Editing a minibinder against a calcineurin-like phosphoesterase

A tryptophan near the start of the target's chain stands out in a site built mostly of strands and loops. The target is a calcineurin-like phosphoesterase domain-containing protein from Emiliania huxleyi, and the binder has 63 residues. All structures and effects on binding here are computed estimates, untested by experiment.

Target sequence: MDHMQWYSVYGNHDYEAPDWRCGCLSDPKQCHQVQKHGARHRNTSWYMPSTYYHARPLPGVNIEVVALDMNAADASKSCPWLVQSEGCSPAQCLRTLAEREVASARMLRERVAANRGGNLLVVSHYPTDFLLGRRPGGIDTIGLLRSHETRISYFGGHRHATAAHESGYAGTASIAPNRNWLTGGGGGWACDGQQGFLVGEIMADGRAVNVETVLIDDARCCTDP

Starting binder: QKYWFNVVDGSIYHEPYTEEEKKKKKKKKKDGGEVTIDLNDPEDANLSVEELFKKGVELLLKQ

Co-folded model of the target and the binder:
């Protein structure tokens, strides 16, 4: 039976609107979308044991998903000035996101070391240019991606392409890692542009290859400004 | 043995709707590496996520 695991990450809008409390919770397992981990709908299940995590999606295949919470890189949109009456403040949200970025970078470092020779699908809401110059916990995140780029495929979001995906970019090779894609507009807010998703192949040895674009043309998007 | 995987931005939005682009672009170009699913076609307007992924793979394989 074909079963589809949905490996999810938080973007700035998840912190802003549907789960505004998540930035106030020191334990990411208390976040609303994380609490849905394991929930099923038809042939799909929600896989999100934390706001950052790693998983082996295919037993017996040497590939690993590494999901990063890099929302500290866009904190002004991820920590809205509106805060709850439970004593959460913008400053507390900023600290929480900074801690999750440190934890994400530490996890990435651990997984590239532990999964030596294996392939990594690194996913984050943010394209890698948002990571430039950032050193969470003293860790050069771009440097890690560059040092292991033969084994890393990076998938980011956040940007909504209008005329073409930056994905015409499969591989913005000037920013690490060399295999670097953007899945802009997959959430339906790219009314003017390139809604779509990426399809790739995982080989028996765990390599991710042949990443291609499926565009979605849907005139129903952006009914409200 | 091969496995398919799909990648989508994790942001969750309602399906926004705009009328501009006028339009209909039912004209598919069968260039390698990119295909389009037209959800303005009533036949495809209510595809589930699984159905979208399957259709995407089917279209890519036909190139």
């Amino acid at each position: 039976m074909d079963h589809m695991q949905w490996y999810s990450v938080y973007g700035n809008h998840d912190y802003e609107a549907p789960d505004w409390r998540c930035g106030c919770l020191s334990d990411p397992k208390q976040c609303h979308q994380v609490q849905k981990h394991g929930a099923r709908h038809r042939n799909t299940s929600w896989y999100m044991p934390s706001t950052y995590y790693h998983a082996r999606p295919l037993p017996g295949v040497n590939i690993e998903v590494v999901a990063l919470d890099m929302n500290a890189a866009d904190a002004s949109k991820s920590c809205p000035w509106l805060v709850q009456s439970e004593g959460c403040s913008p400053a507390q949200c900023l600290r929480t996101l900074a801690e999750r970025e440190v934890a994400s970078a530490r996890m990435l470092r651990e997984r590239v070391a532990a999964n030596r020779g294996g392939n990594l699908l690194v996913v984050s809401h943010y394209p890698t240019d948002f990571l430039l110059g950032r050193r969470p916990g003293g860790i050069d995140t771009i440097g890690l991606l560059r040092s292991h780029e033969t084994r890393i495929s990076y998938f980011g979001g956040h940007r909504h392409a209008t005329a073409a995906h930056e994905s015409g970019y499969a591989g913005t090779a000037s920013i690490a890692p060399n295999r670097n894609w953007l899945t802009g507009g997959g959430g339906g807010w790219a009314c003017d542009g390139q809604q779509g998703f990426l399809v790739g192949e995982i080989m028996a040895d765990g390599r991710a290859v042949n990443v291609e674009t499926v565009l979605i043309d849907d005139a129903r998007c952006c009914t409200d400004p | 043995q091969k496995y398919w995987f799909n990648v989508v931005d994790g942001s969750i939005y309602h399906e926004p709707y705009t009328e501009e682009e006028k339009k209909k672009k039912k004209k598919k170009k069968k260039d390698g590496g990119e295909v389009t699913i037209d959800l303005n076609d009533p036949e495809d307007a209510n595809l589930s996520v699984e159905e979208l992924f399957k259709k995407g793979v089917e279209l890519l394989l036909k190139q």

The starting binder pairs its first strand with target Leu198, Gly200 and Ile202, and its third with target Thr213, Leu215 and Asp217. Its second helix lies against that tryptophan, Trp6. Each mutant carries edits to the binder and is compared with the reference, the best design so far.

1. What follows from changing phenylalanine 5 to glutamine and histidine 14 to asparagine? Predicted affinity is about the same. The binder loses its ring's contacts around target Leu121, Phe155 and Ile202, and the new side chains only graze the target. The pose shifts, and the contacts do not explain the tie.

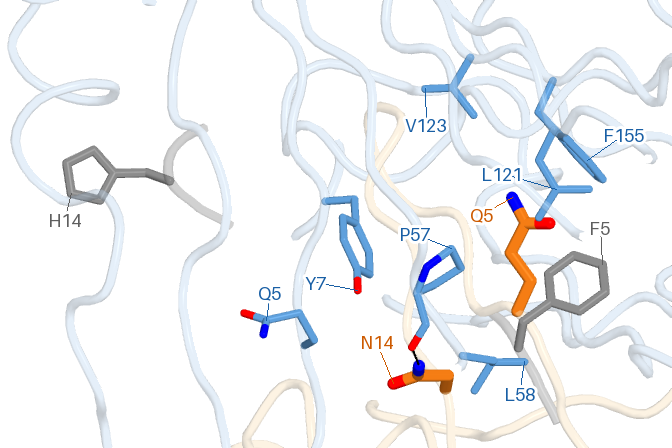
Phenylalanine 5 to glutamine and histidine 14 to asparagine near target Leu58, Leu121 and Phe155, with old side chains gray, new ones orange and target residues blue. These views use one predicted model apiece and draw its polar contacts as dashes; some don't hold up in repeat predictions, and the text doesn't count them.

2. How does a mutant with proline 16 to aspartate, valine 35 to phenylalanine, alanine 45 to glutamine and valine 57 to isoleucine fare? It scores below the reference and cannot be placed reliably. Binder Val35 rested against target Val214 within the strand pairing, where a ring may not fit, though any of the edits could be responsible.

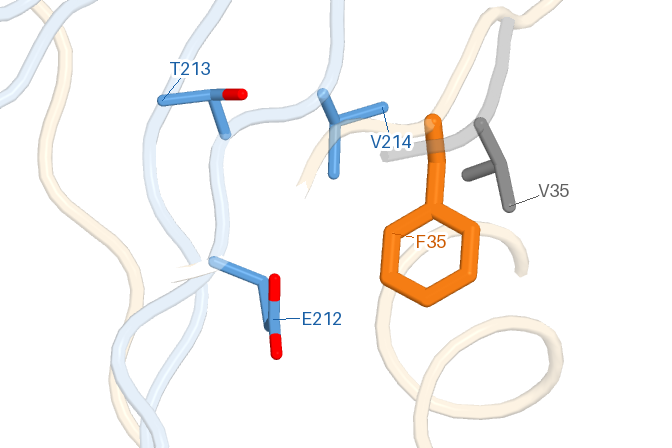
Valine 35 to phenylalanine beside target Glu212, Thr213 and Val214.

3. What about tryptophan 4 to phenylalanine, tyrosine 17 to isoleucine and glutamate 34 to valine? The set is predicted to be harmless, but no improvement. The smaller ring still covers target Val199 and Glu201, and binder position 17 has no steady contact either way. The valine keeps target Leu215 while releasing Thr213.

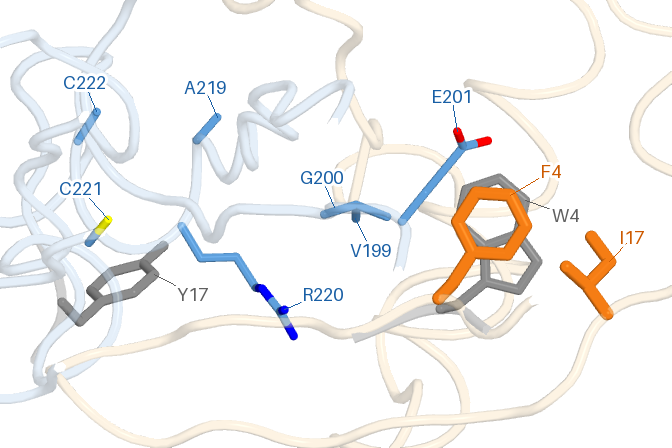
Tryptophan 4 to phenylalanine and tyrosine 17 to isoleucine, with target Val199, Glu201 and Arg220.

4. Do glutamate 15 to glutamine and proline 16 to glutamine matter? Predicted affinity hardly moves, although the pose shifts. These second-strand positions make no lasting contact before or after, which probably explains the tolerance.

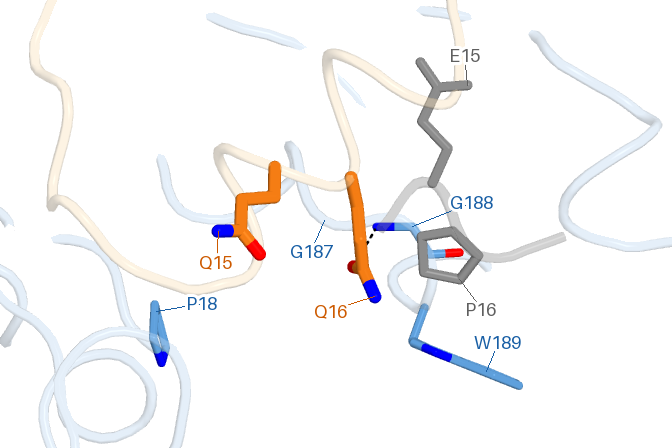
Glutamate 15 to glutamine and proline 16 to glutamine near target Pro18 and Trp189, with the old binder laid onto the new pose.

5. What happens with valine 35 to isoleucine and glycine 56 to glutamine? Predicted affinity decreases, and the binder's placement becomes uncertain. Binder Val35 lay against target Val214, while Gly56 in the second helix brushed that residue and target Phe197. Either enlargement might crowd this patch.

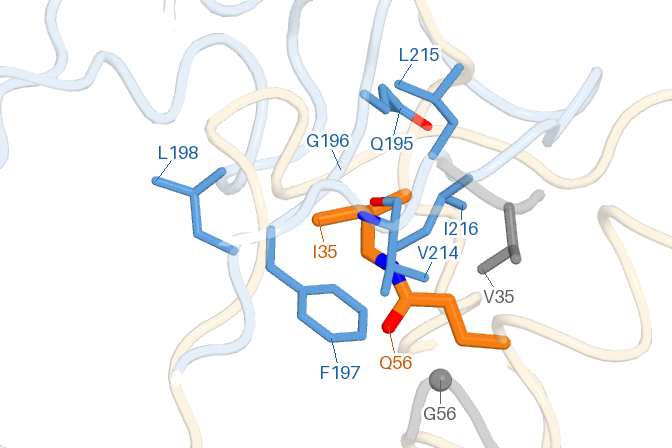
Valine 35 to isoleucine and glycine 56 to glutamine, overlaid on the earlier pose near target Phe197 and Val214.

6. How do lysine 2 to glutamate, serine 11 to arginine and isoleucine 12 to leucine compare? They come out ahead in the prediction, and this mutant becomes the reference. Binder positions 11 and 12 previously only skimmed the target. Now the arginine lies along target Trp6 and Ser8, and the leucine pairs backbones with target Tyr7 and touches Leu121. Engaging the second strand plausibly outweighs the salt bridge lost between binder Lys2 and target Glu201.

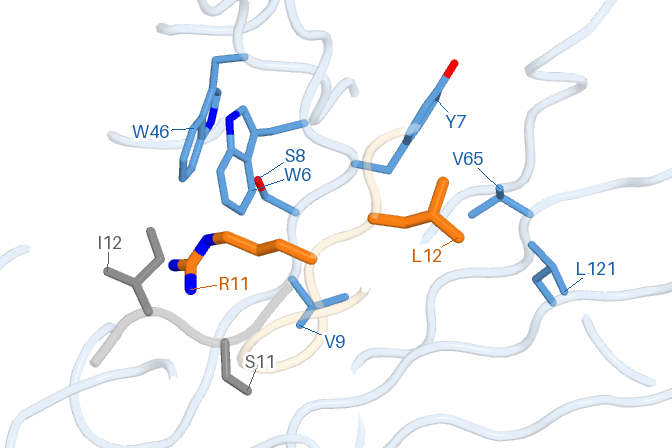
Isoleucine 12 to leucine and serine 11 to arginine near target Trp6, Tyr7 and Leu121, with the old binder laid onto the new pose.

7. What is the effect of phenylalanine 5 to asparagine with asparagine 40 to valine? Predicted affinity is far lower, with no dependable pose. Binder Phe5 sat against target Phe155 and Ile202, and binder Asn40 hydrogen-bonded to target Asp217 and Ala219, which a valine side chain cannot do. Since the first mutant tolerated losing the ring, that loss need not be the cause.

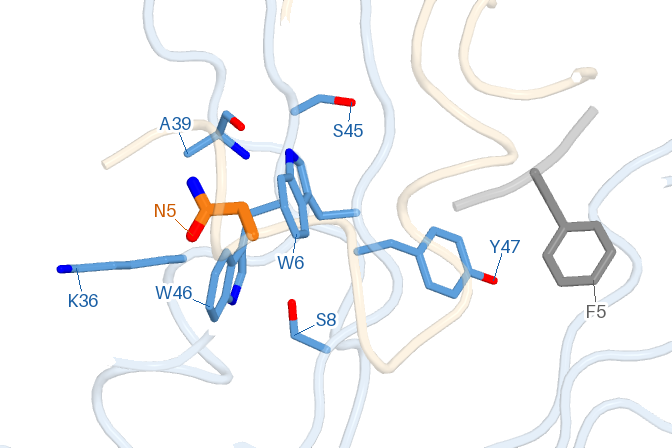
Phenylalanine 5 to asparagine, overlaid on the earlier pose, with target Trp6, Ser8 and Trp46.

8. Where do glutamate 34 to asparagine and threonine 36 to phenylalanine leave the design? It scores far below the reference, and its position is unresolved. Both original residues touched target Leu215. Replacing a strand-favoring threonine and its neighbor may disturb the third strand's pairing.

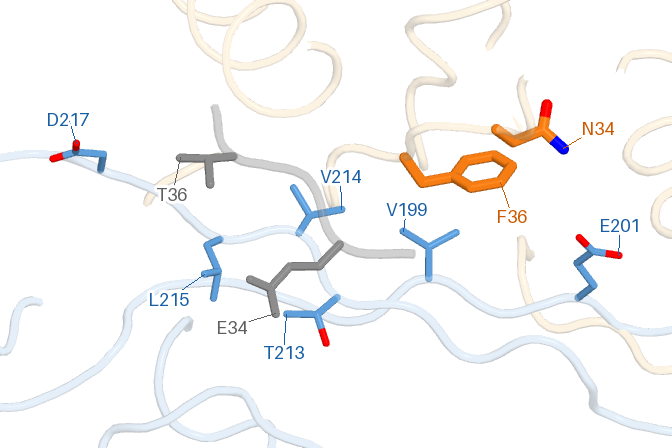
Glutamate 34 to asparagine and threonine 36 to phenylalanine, overlaid on the earlier pose near target Thr213 and Leu215.

9. What comes of tryptophan 4 to glutamine, glutamate 34 to arginine and lysine 54 to aspartate? The combination is predicted to be harmful, and yields no trustworthy pose. In the reference, binder Trp4 only grazes the target, Lys54 has no steady contact, and Glu34 touches target Thr213 and Leu215. These contacts leave the cause unclear.

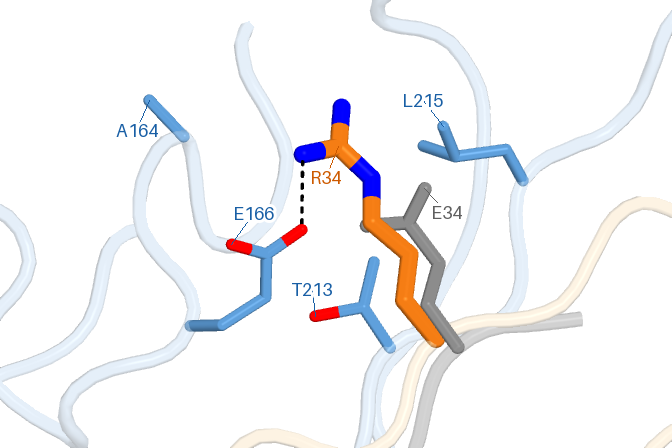
Glutamate 34 to arginine near target Glu166, Thr213 and Leu215.

10. How does the binder respond to asparagine 6 to methionine, valine 7 to tyrosine, valine 8 to histidine and aspartate 31 to glutamine? Predicted affinity increases greatly, and these edits join the reference. The valine at binder position 7 touched target Phe155 and Thr183. The tyrosine extends to target Val123 and hydrogen-bonds to the backbone of Ser124, Phe155 and Gly156, suggesting a pocket suited to a ring with a polar tip. The methionine adds target Trp6, the histidine bonds to target Gly185, and the glutamine trades a like-charge approach to target Glu212 for a bond to Asn210. This mutant cannot apportion the credit.

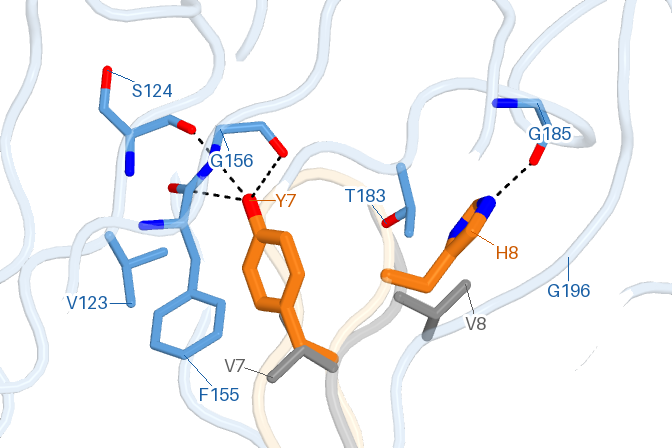
Valine 7 to tyrosine and valine 8 to histidine among target Val123, Ser124, Phe155 and Gly185.

11. What do tyrosine 3 to leucine, tryptophan 4 to tyrosine and lysine 25 to arginine do? Together they come out behind in the prediction. The leucine keeps target Leu58 and the arginine preserves the salt bridge to target Glu201, but the new tyrosine misses target Val199. Binder His8 and Ile37 also leave target Phe197, so looser hydrophobic contact may be the cost.

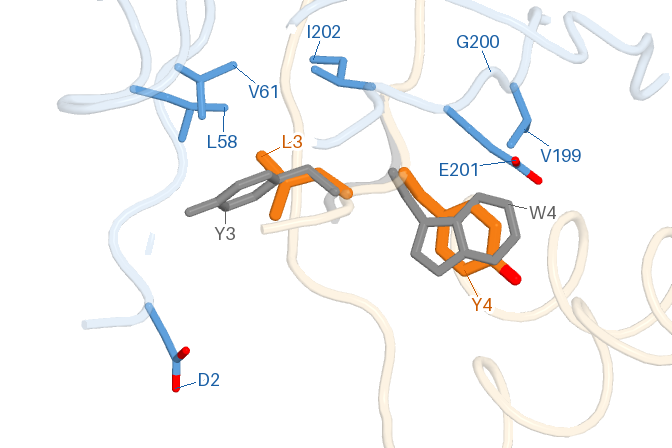
Tyrosine 3 to leucine and tryptophan 4 to tyrosine beside target Leu58, Val199 and Glu201.

12. How does the design fare with tyrosine 7 to valine, histidine 8 to valine, arginine 11 to serine and lysine 25 to arginine? Predicted affinity decreases sharply. The tyrosine's side-chain hydrogen bonds vanish, as do the histidine's bond to target Gly185 and binder Arg11's contacts with target Ser8 and Trp46. The salt bridge to target Glu201 survives, so the three reversions are the likelier cause.

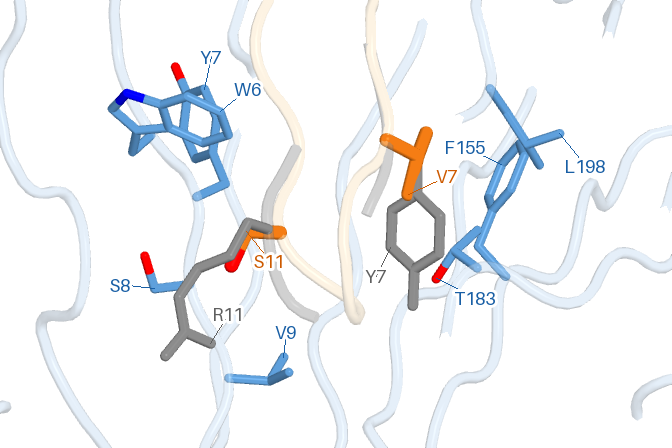
Tyrosine 7 to valine and arginine 11 to serine near target Trp6, Ser8 and Phe155.

13. What results from phenylalanine 5 to leucine with histidine 8 to arginine? The mutant scores below the reference. The leucine retains target Phe155 and Ile202 but loses Glu201, and the arginine bonds to the target backbone at Gly186 in place of Gly185. Such modest changes do not clearly explain the decline.

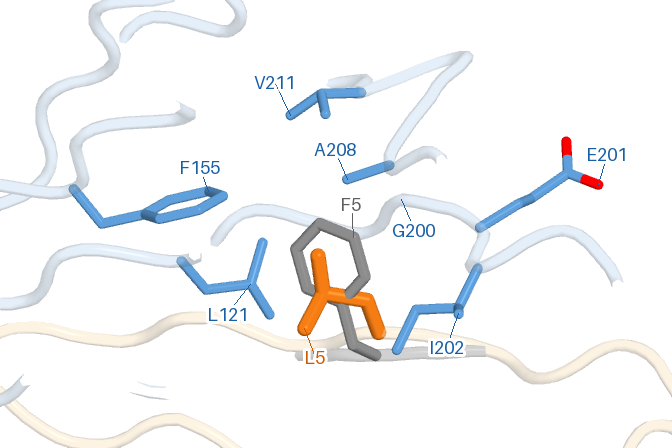
Phenylalanine 5 to leucine among target Phe155, Glu201 and Ile202.

14. What about valine 35 to leucine, aspartate 38 to glutamate and leucine 52 to isoleucine? Predicted affinity is much lower, and no reliable pose emerges. Binder Asp38 sat near target Asp217, a like charge that glutamate retains, and binder Leu52 touched target Phe197. Every larger residue at binder position 35 has accompanied an uncertain pose, hinting at tight space by target Val214, though none was tried alone.

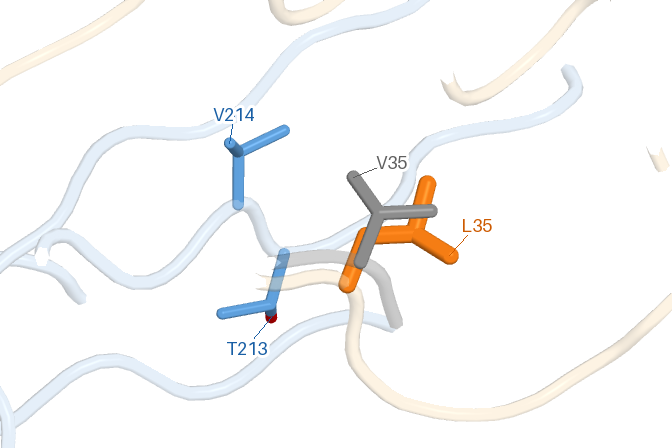
Valine 35 to leucine beside target Thr213 and Val214.

15. What is the outcome of aspartate 9 to glutamate and tyrosine 13 to serine? The pair is predicted to be helpful and is carried into the reference. The longer acid keeps the hydrogen bond to target His125, trading contacts at Thr183 and Gly184 for Gly157 and the backbone of His158. The serine gives up target Met4 and Thr44 but stays against Trp6 and bonds to Gln5's backbone. Either new bond could contribute.

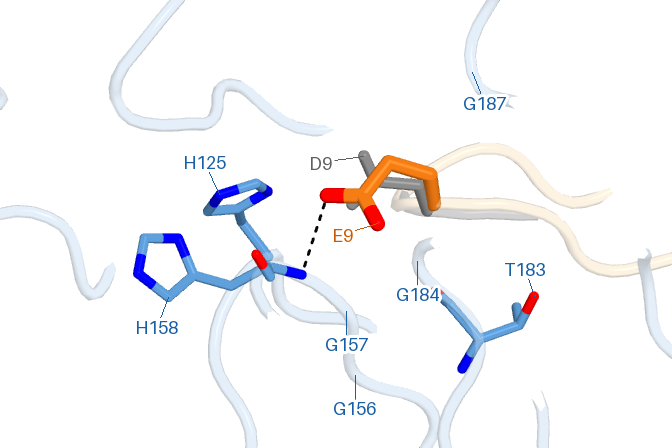
Aspartate 9 to glutamate near target His125, Gly157 and His158.

16. How do tyrosine 7 to valine and glutamate 34 to valine turn out? They come out far behind in the prediction. The shorter residue at binder position 7 loses target Val123 and the hydrogen bonds to Ser124, Phe155 and Gly156, and binder Glu9 lets go of target His125 and His158. Valine at binder position 34 still touches target Leu215 and was tolerated in the third mutant, so losing the tyrosine is the probable cause.

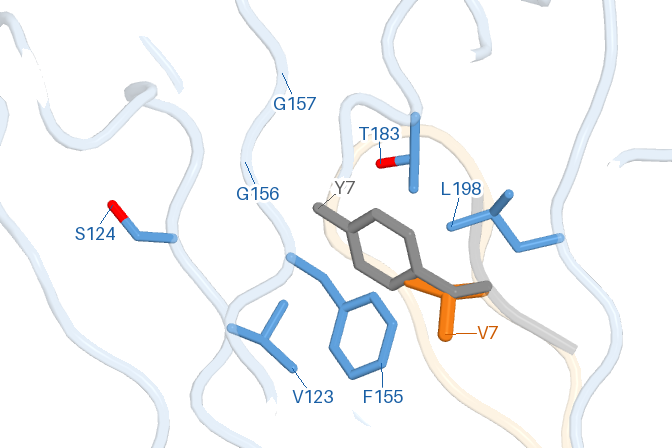
Tyrosine 7 to valine among target Val123, Ser124, Phe155 and Gly156.

The best design combines the edits of mutants 6, 10 and 15. Its predicted affinity is far higher than the starting binder's, and its interface is modeled with confidence.

Final binder: QEYWFMYHEGRLSHEPYTEEEKKKKKKKKKQGGEVTIDLNDPEDANLSVEELFKKGVELLLKQ

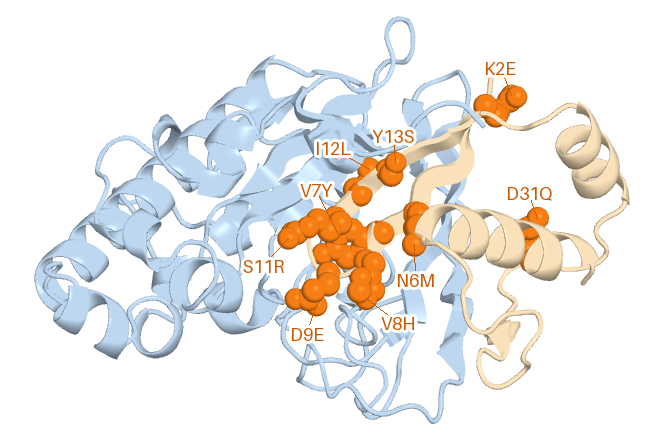
The final complex, with the target pale blue, the binder pale orange and side chains that differ from the start as orange spheres.

Against this target, the predictions favor a binder that pairs backbones with three target stretches: Leu198 to Ile202, Thr213 to Asp217, and around Tyr7. The best-supported side chain is tyrosine at binder position 7, reaching target Val123 and hydrogen-bonding to the backbone near Phe155. With less certainty, because they arrived in groups, they favor binder Met6 and Arg11 against target Trp6, His8 by target Phe197, Glu9 reaching target His125, and Leu12 and Ser13 along the second strand.

They also favor keeping the binder's compact Val35, its Thr36 and its hydrogen-bonding Asn40, while the evidence on Phe5 is mixed. The main things to avoid are valine at binder position 7 and, more tentatively, added bulk facing target Val214 and Leu215.